The target was a HIT domain-containing protein.

Target sequence: MAGDPNEKTIFDKIVSGEMPSHKVYEDERVLAFKDVNPKAPTHILIIPKNKDGLSQLRLAQAPQHVELLGHLMCAIAKIAHEQNLGDYRIVINDGPGAGQSVYHLHAHLLAGRPLGWPPG

Starting binder sequence: GLKINYGGVSKEFALEVLEKLAEVARENPGKSLKEILLLFMEEAAKEYIQEPEYWKALEVVSKMKDAFKKEFPDEDDPAAFAEAIAEYIRENQ

Predicted starting complex, target first:
Amino acid sequence: MAGDPNEKTIFDKIVSGEMPSHKVYEDERVLAFKDVNPKAPTHILIIPKNKDGLSQLRLAQAPQHVELLGHLMCAIAKIAHEQNLGDYRIVINDGPGAGQSVYHLHAHLLAGRPLGWPPG
Amino acid sequence: GLKINYGGVSKEFALEVLEKLAEVARENPGKSLKEILLLFMEEAAKEYIQEPEYWKALEVVSKMKDAFKKEFPDEDDPAAFAEAIAEYIRENQ
């Protein structure tokens, strides 16, 4: 595994407000904020506020993480609706070969242009 | 003086990042530290196009901000921040 599930990351500082962010959505379980280096007209990161050991998606276990992951997906759908995004893509990278660089589970929400296929 | 744990980045990378942070702070008098961090995040997006380097740079910046606020909890002046960074760089080259 590439990241320590118990180690704090820059995303923990964004959640606490110790590092600034452009927040788009927040509830008791998730925080969403704009990526400062966007790869699409809309590029939002959605993260659990408490990663609960999820440095990477590969560490997810049922039933422990089912409610959190379900909540995260529903929050993405809610953000997409509230922002009137229309068509969008969600990307979760797992490990350095897929481009993961912060070891705190996060989803990329991309919208606002035609998106290529294949995705990589 | 200030103390920073570089984590998983080299000293050379960390010092390069800190030089850029000090430059942003010097060039933006009258801003708060929060505004300096936001400006640095925008500048870092242009400089560190590869995602791993971008987030690693922000980790270094976050640690410097933490160290500065620990030593000078009431200080928010970017000129003071820039000078503290410059002194750190001189002491750790």

All structures and changes in binding described here were predicted computationally, not observed.

The first step made two binder substitutions, E51→D and K63→E. Taken together, they were predicted to favor binding. Loop residue E51 had lain near the like charge of target D35, whereas the shorter aspartate made no steady contact. In helix 3, E63 replaced a lysine that grazed target K13 and formed a salt bridge with that residue. Either change may have eased electrostatic repulsion. The variant became the parent, the best design so far and the basis for further substitutions.

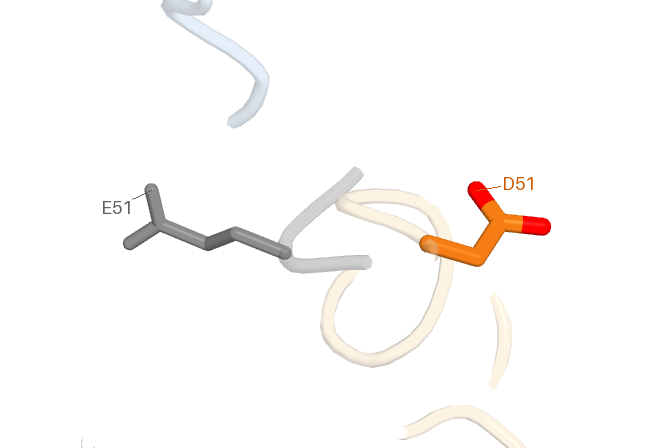
E51→D, with the old binder laid onto the new pose; close-ups show old side chains in gray, new ones in orange and target residues in blue, though none is near enough to appear here. Here and below, any dashes link polar atoms that lie close in one sampled model; some don't hold up in repeat predictions, and the text doesn't count them.

The second step combined L38→I, M41→H and I49→T. This variant was predicted to bind far less avidly than the parent and was discarded. It could not be placed reliably on the target. In the parent's helix 2, L38 and M41 had both rested on target P20, with M41 also reaching target V36, so a polar histidine may have suited this nonpolar surface poorly.

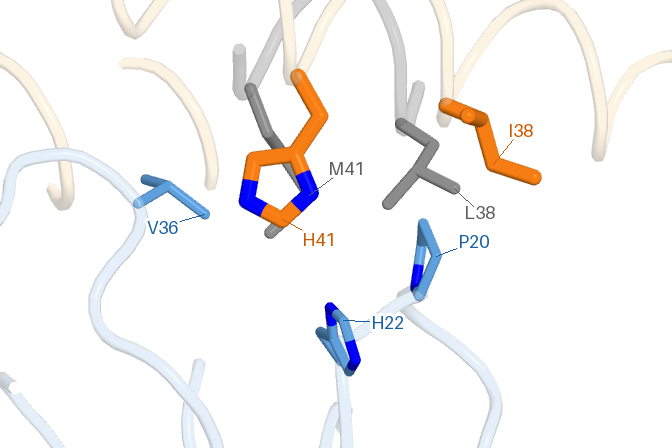
M41→H and L38→I, with target P20, H22 and V36.

The third step introduced L38→I, A45→S and D66→M. According to the prediction, the variant bound worse than the parent, which was retained. Binder I38 still lay against target P20, and S45 gained contact with target N37. Methionine at position 66, however, could not reproduce the aspartate's salt bridge to target K13, a plausible source of the decline.

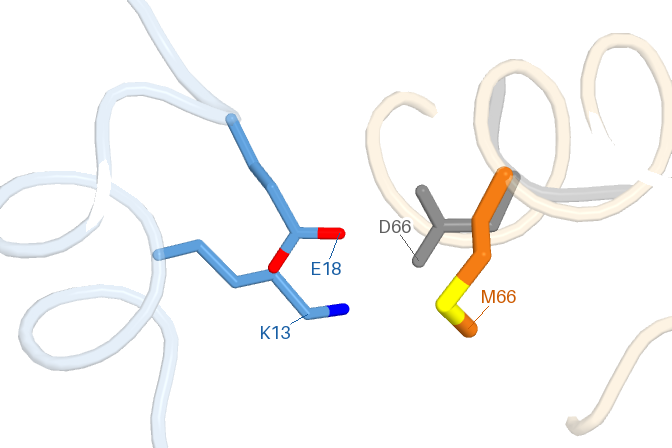
D66→M, with target K13 and E18.

As a group, the fourth step's E42→L, P52→R and K56→R appeared to disfavor modelled binding, and none was kept. The backbone of binder P52 had hydrogen-bonded to target S101, whereas R52 only brushed target G99 and S101. Neither L42 nor R56 made substantial contact in return, and binder M41 and Y54 lost their packing on target V36 and N37, respectively.

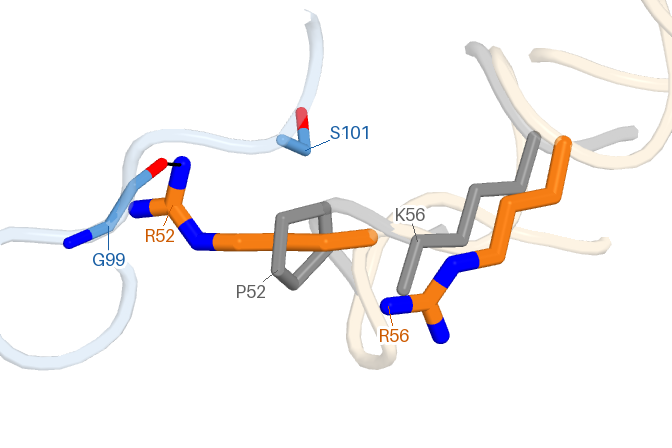
P52→R and K56→R, with target G99 and S101.

The fifth step brought together K34→M, I49→T and Y54→N. The variant was expected to bind more avidly than the parent and replaced it. In helix 2, K34 had touched only target P20, while the flexible, uncharged methionine lay along target E18, M19 and P20. In the loop, T49 turned a glancing contact with target N37 into packing and a hydrogen bond. These gains may have outweighed the loss of the tyrosine's packing on target V36 and N37, although the smaller N54 could itself have helped the loop settle.

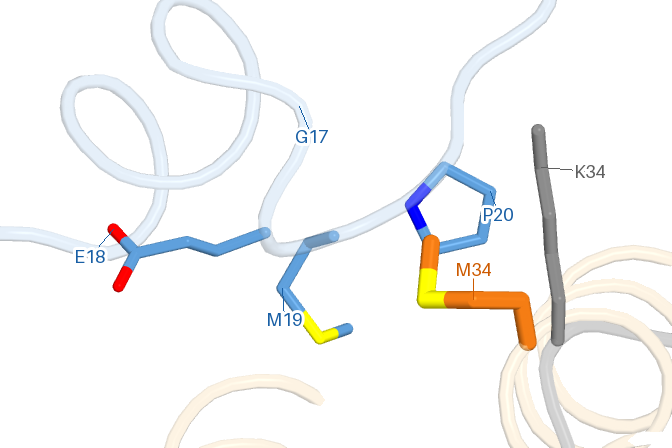
K34→M, with target G17, E18, M19 and P20.

The sixth step paired L38→G with L58→I. The prediction had this variant binding worse than the parent, and it was set aside. Binder L38 had covered target P20 and H22, whereas glycine scarcely reached P20. Position 58 met target I10 with either side chain. Glycine was therefore the likelier cause, since it removes nonpolar surface and tends to destabilize helices.

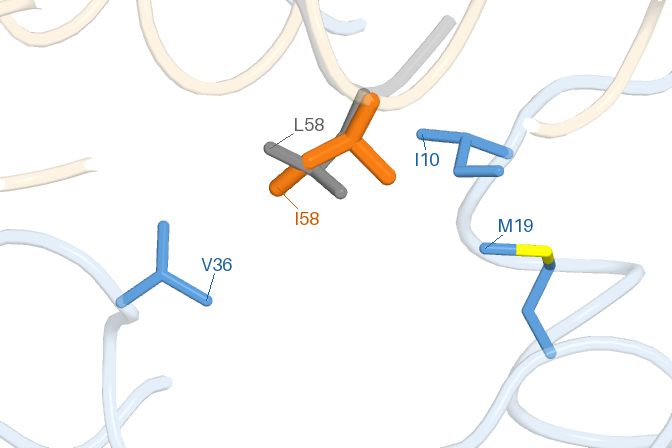
L58→I, with target I10, M19 and V36.

In combination, E53→L and E59→L, made in the seventh step, were predicted to disfavor binding strongly and were dropped. In the parent, loop residue E53 had nestled against target G99, Q100 and H106, hydrogen-bonding to that histidine and to the backbone of target S101. Leucine, whose side chain cannot form such bonds, made no lasting contact. Because binder position 59 still touched target I10, the loss probably arose at position 53.

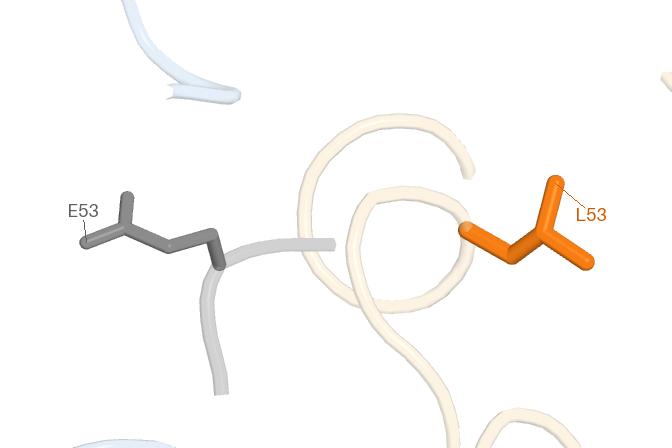
E53→L, with the old binder laid onto the new pose and no target residue near enough to draw.

The eighth step comprised E42→R, K46→F and S62→T. The variant was expected to bind far less avidly than the parent, which stayed in place. No dependable bound structure emerged. All three original residues had engaged the target: E42 hydrogen-bonded to its H22, K46 lay against its N37, and S62 hydrogen-bonded to its K13 while touching its M19. A charge reversal, an aromatic ring or an extra methyl group could each have disturbed these contacts.

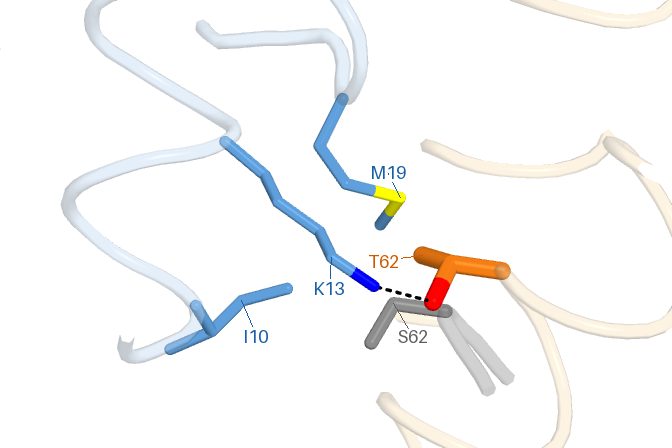
S62→T, with target I10, K13 and M19.

The ninth step restored two starting residues through N54→Y and E63→K. According to the prediction, the variant bound worse than the parent, so N54 and E63 remained. The salt bridge from position 63 to target K13 disappeared, and the tyrosine only skimmed target V36. Binder W55 also lost contact with target I14 and F33, and T49 its packing on target N37, suggesting that a bulky residue at position 54 unsettled its neighbors.

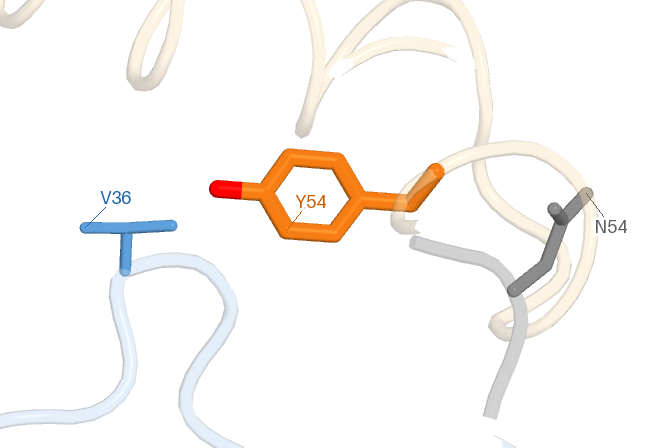
N54→Y, with target V36 and the old binder laid onto the new pose.

Taken as a pair, the tenth step's L58→I and Y88→F were predicted to favor binding strongly, and the variant became the parent. In helix 3, the β-branched isoleucine kept the leucine's contact with target I10 and added target V36. Position 88, in helix 4, made no steady contact before or after. Elsewhere, binder L38 gained target S21, while several contacts lapsed, including the salt bridge from E63 to target K13. A better nonpolar fit was plausible, but the contacts did not explain so large a gain, and neither substitution was tested alone. The result did reinforce the suspicion that glycine had caused the decline in the sixth step.

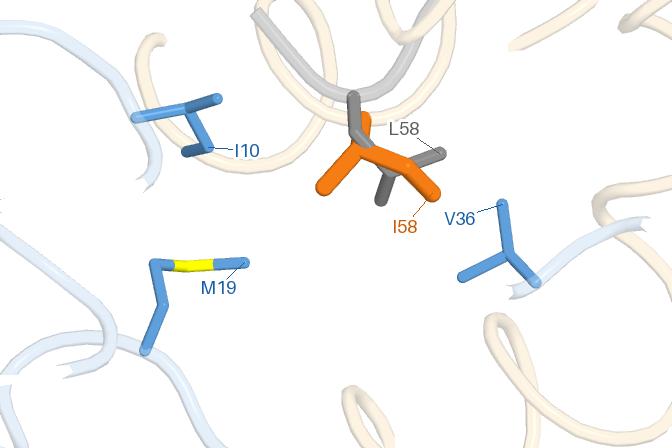
L58→I, with target I10, M19 and V36.

The eleventh step altered helix 2 with L37→D, L38→E and M41→L. This variant was predicted to bind far less avidly than the parent and was abandoned. Its position on the target was uncertain. The original side chains had together covered target M19, P20, S21 and V36, and burying two carboxylates against this largely nonpolar patch would presumably have carried a heavy desolvation cost.

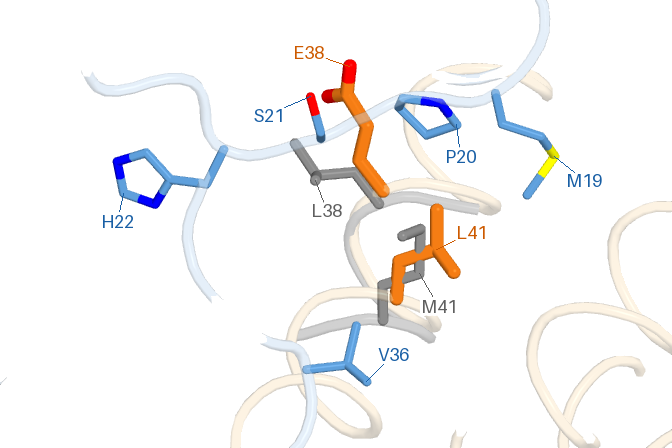
M41→L and L38→E laid onto the parent's pose, with target M19, P20, S21, H22 and V36.

The twelfth step joined L37→F and W55→E. In the prediction, the variant bound far worse than the parent, and it was not kept. It had no reliable binding mode. Binder W55, in helix 3, had filled a hydrophobic pocket lined by target I10, F11, I14, F33, V36, L45 and V102. Exchanging the indole for a smaller, charged group probably did most of the damage, although F37 may also have fitted poorly against target M19 and P20.

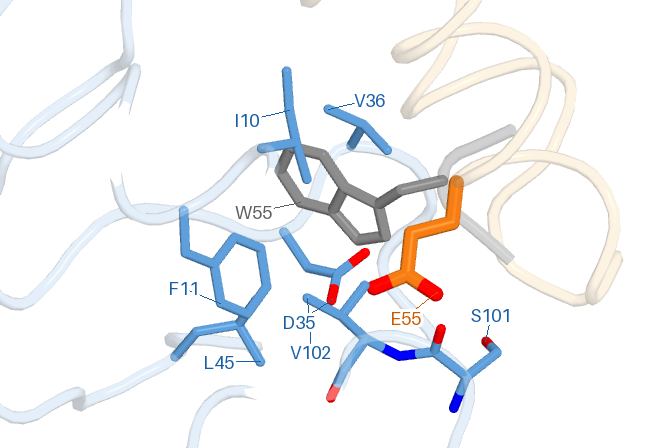
W55→E laid onto the parent's pose, with target residues including I10, F11, V36, L45 and V102.

Considered jointly, L38→K, Q50→V and D51→E in the thirteenth step appeared to disfavor computed binding, leaving the parent unchanged. Lysine still met target P20, presumably through its aliphatic stem, but lost target S21. In the loop, both the backbone hydrogen bond from position 50 to target K39 and the packing of P52 on that lysine disappeared. The salt bridge from binder E63 to target K13 returned, evidently without compensating.

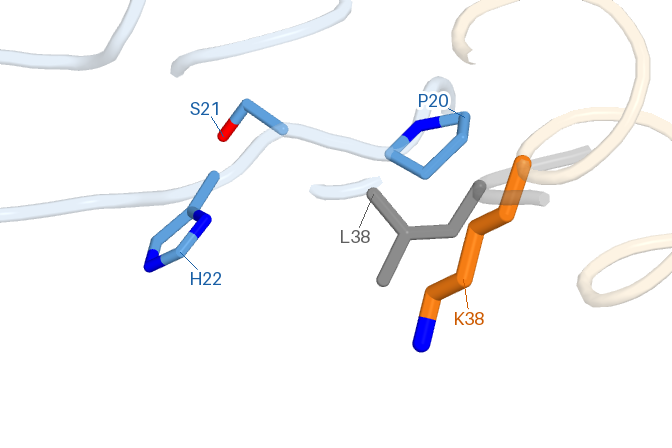
L38→K, with target P20, S21 and H22.

The fourteenth step made E42→F, P52→I and I58→K. The variant was expected to bind much less avidly than the parent and was rejected. No trustworthy complex was obtained. Lysine put a charge where I58 had met the hydrophobic target residues I10 and V36, and replacing P52 removed a rigid ring seated against target K39, H43 and H108. Either seemed a likelier cause than the change at E42, which had only grazed target H22.

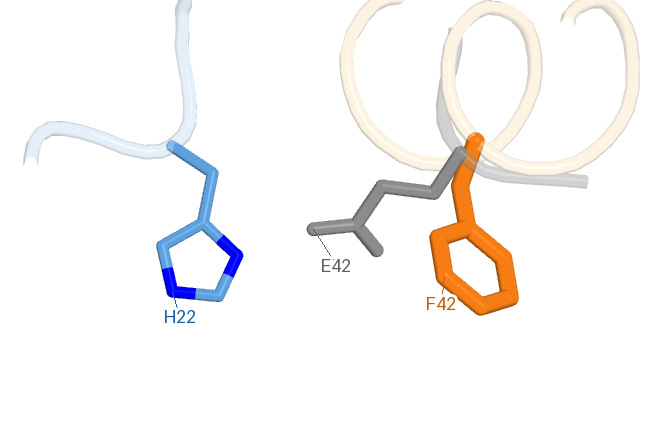
E42→F laid onto the parent's pose, with target H22.

The fifteenth step changed adjacent loop residues, P52→E and E53→N. According to the prediction, the variant bound far worse than the parent, which was kept. Binder E53 had hydrogen-bonded to target N93, H106 and H108, whereas the shorter, neutral asparagine merely brushed target S101. Position 52 left target K39, H43 and H108 for S101, and binder T49 lost a hydrogen bond to target N37. Moving the carboxylate one position along apparently could not preserve this polar network, at least without the proline.

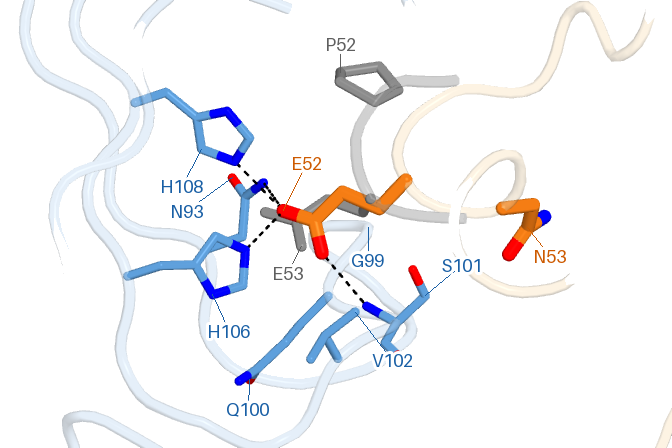
E53→N and P52→E, with the old binder laid onto the new pose and target residues including N93, S101, H106 and H108.

Taken together, W55→N and S62→V in the sixteenth step were predicted to disfavor binding severely, and both were discarded. The variant could not be positioned with confidence. Asparagine was probably too small and polar for the tryptophan's pocket, much as glutamate had been, while valine lacked the hydroxyl with which S62 had bonded to target K13.

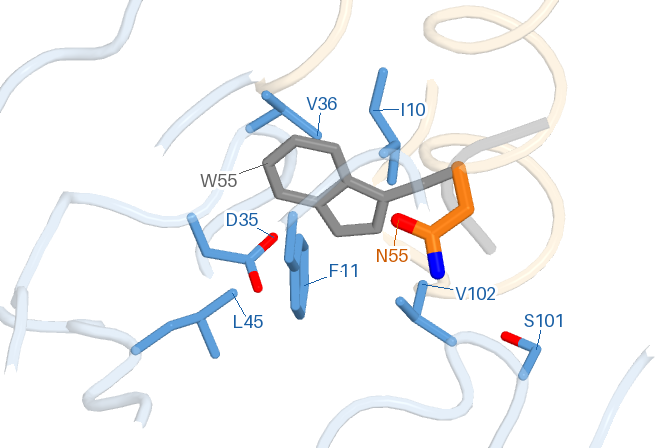
W55→N laid onto the parent's pose, with target residues including I10, F11, V36, L45 and V102.

The seventeenth step combined L37→S and V61→I. This variant was predicted to bind far less avidly than the parent and was not adopted. Its bound arrangement was unresolved. A small, polar serine would have given up the leucine's packing on target M19 and P20, though enlarging V61, which lay at the edge of the same methionine, may also have contributed.

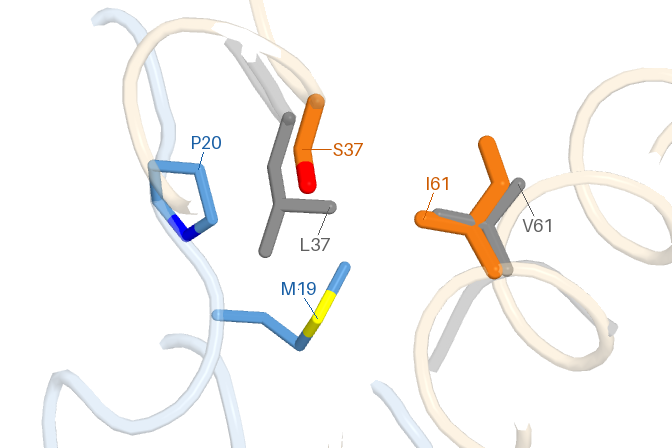
L37→S and V61→I laid onto the parent's pose, with target M19 and P20.

The best design overall was thus the product of the tenth step, carrying K34→M, I49→T, E51→D, Y54→N, L58→I, K63→E and Y88→F. It was predicted to bind far better than the starting design, through a confidently modelled interface.

Final binder sequence: GLKINYGGVSKEFALEVLEKLAEVARENPGKSLMEILLLFMEEAAKEYTQDPENWKAIEVVSEMKDAFKKEFPDEDDPAAFAEAIAEFIRENQ

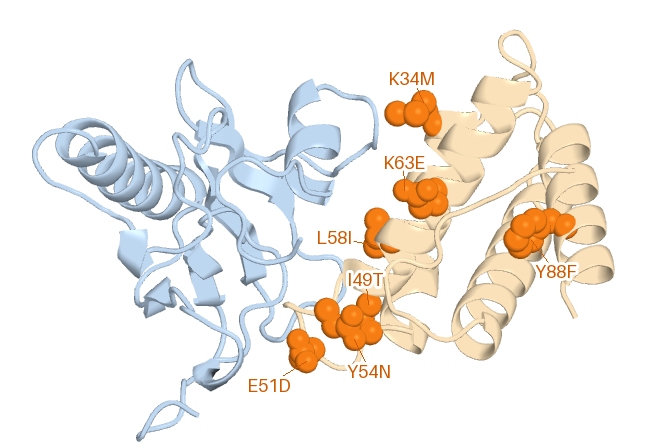
The final complex, with the target in pale blue, the binder in pale orange and side chains that differ from the start as orange spheres.

Although substitutions were always made in groups, the predictions pointed to three features in a binder for this target. The first was hydrophobic coverage: tryptophan at position 55 in the pocket around target F11 and L45, isoleucine at 58 against target I10 and V36, and M34, L37, L38 and M41 over target M19 and P20. The second was a well-seated loop, with proline at 52, glutamate at 53 reaching target N93, H106 and H108, and threonine at 49 bonding to target N37. The third was polar complementarity to target K13, supplied by serine at 62 and aspartate at 66, whereas a second salt bridge from position 63 appeared dispensable. The predictions disfavored variants that placed small, polar or charged residues at binder positions 37, 38, 41, 55 or 58, replaced P52 or E53, or removed the bonds from S62 and D66 to target K13.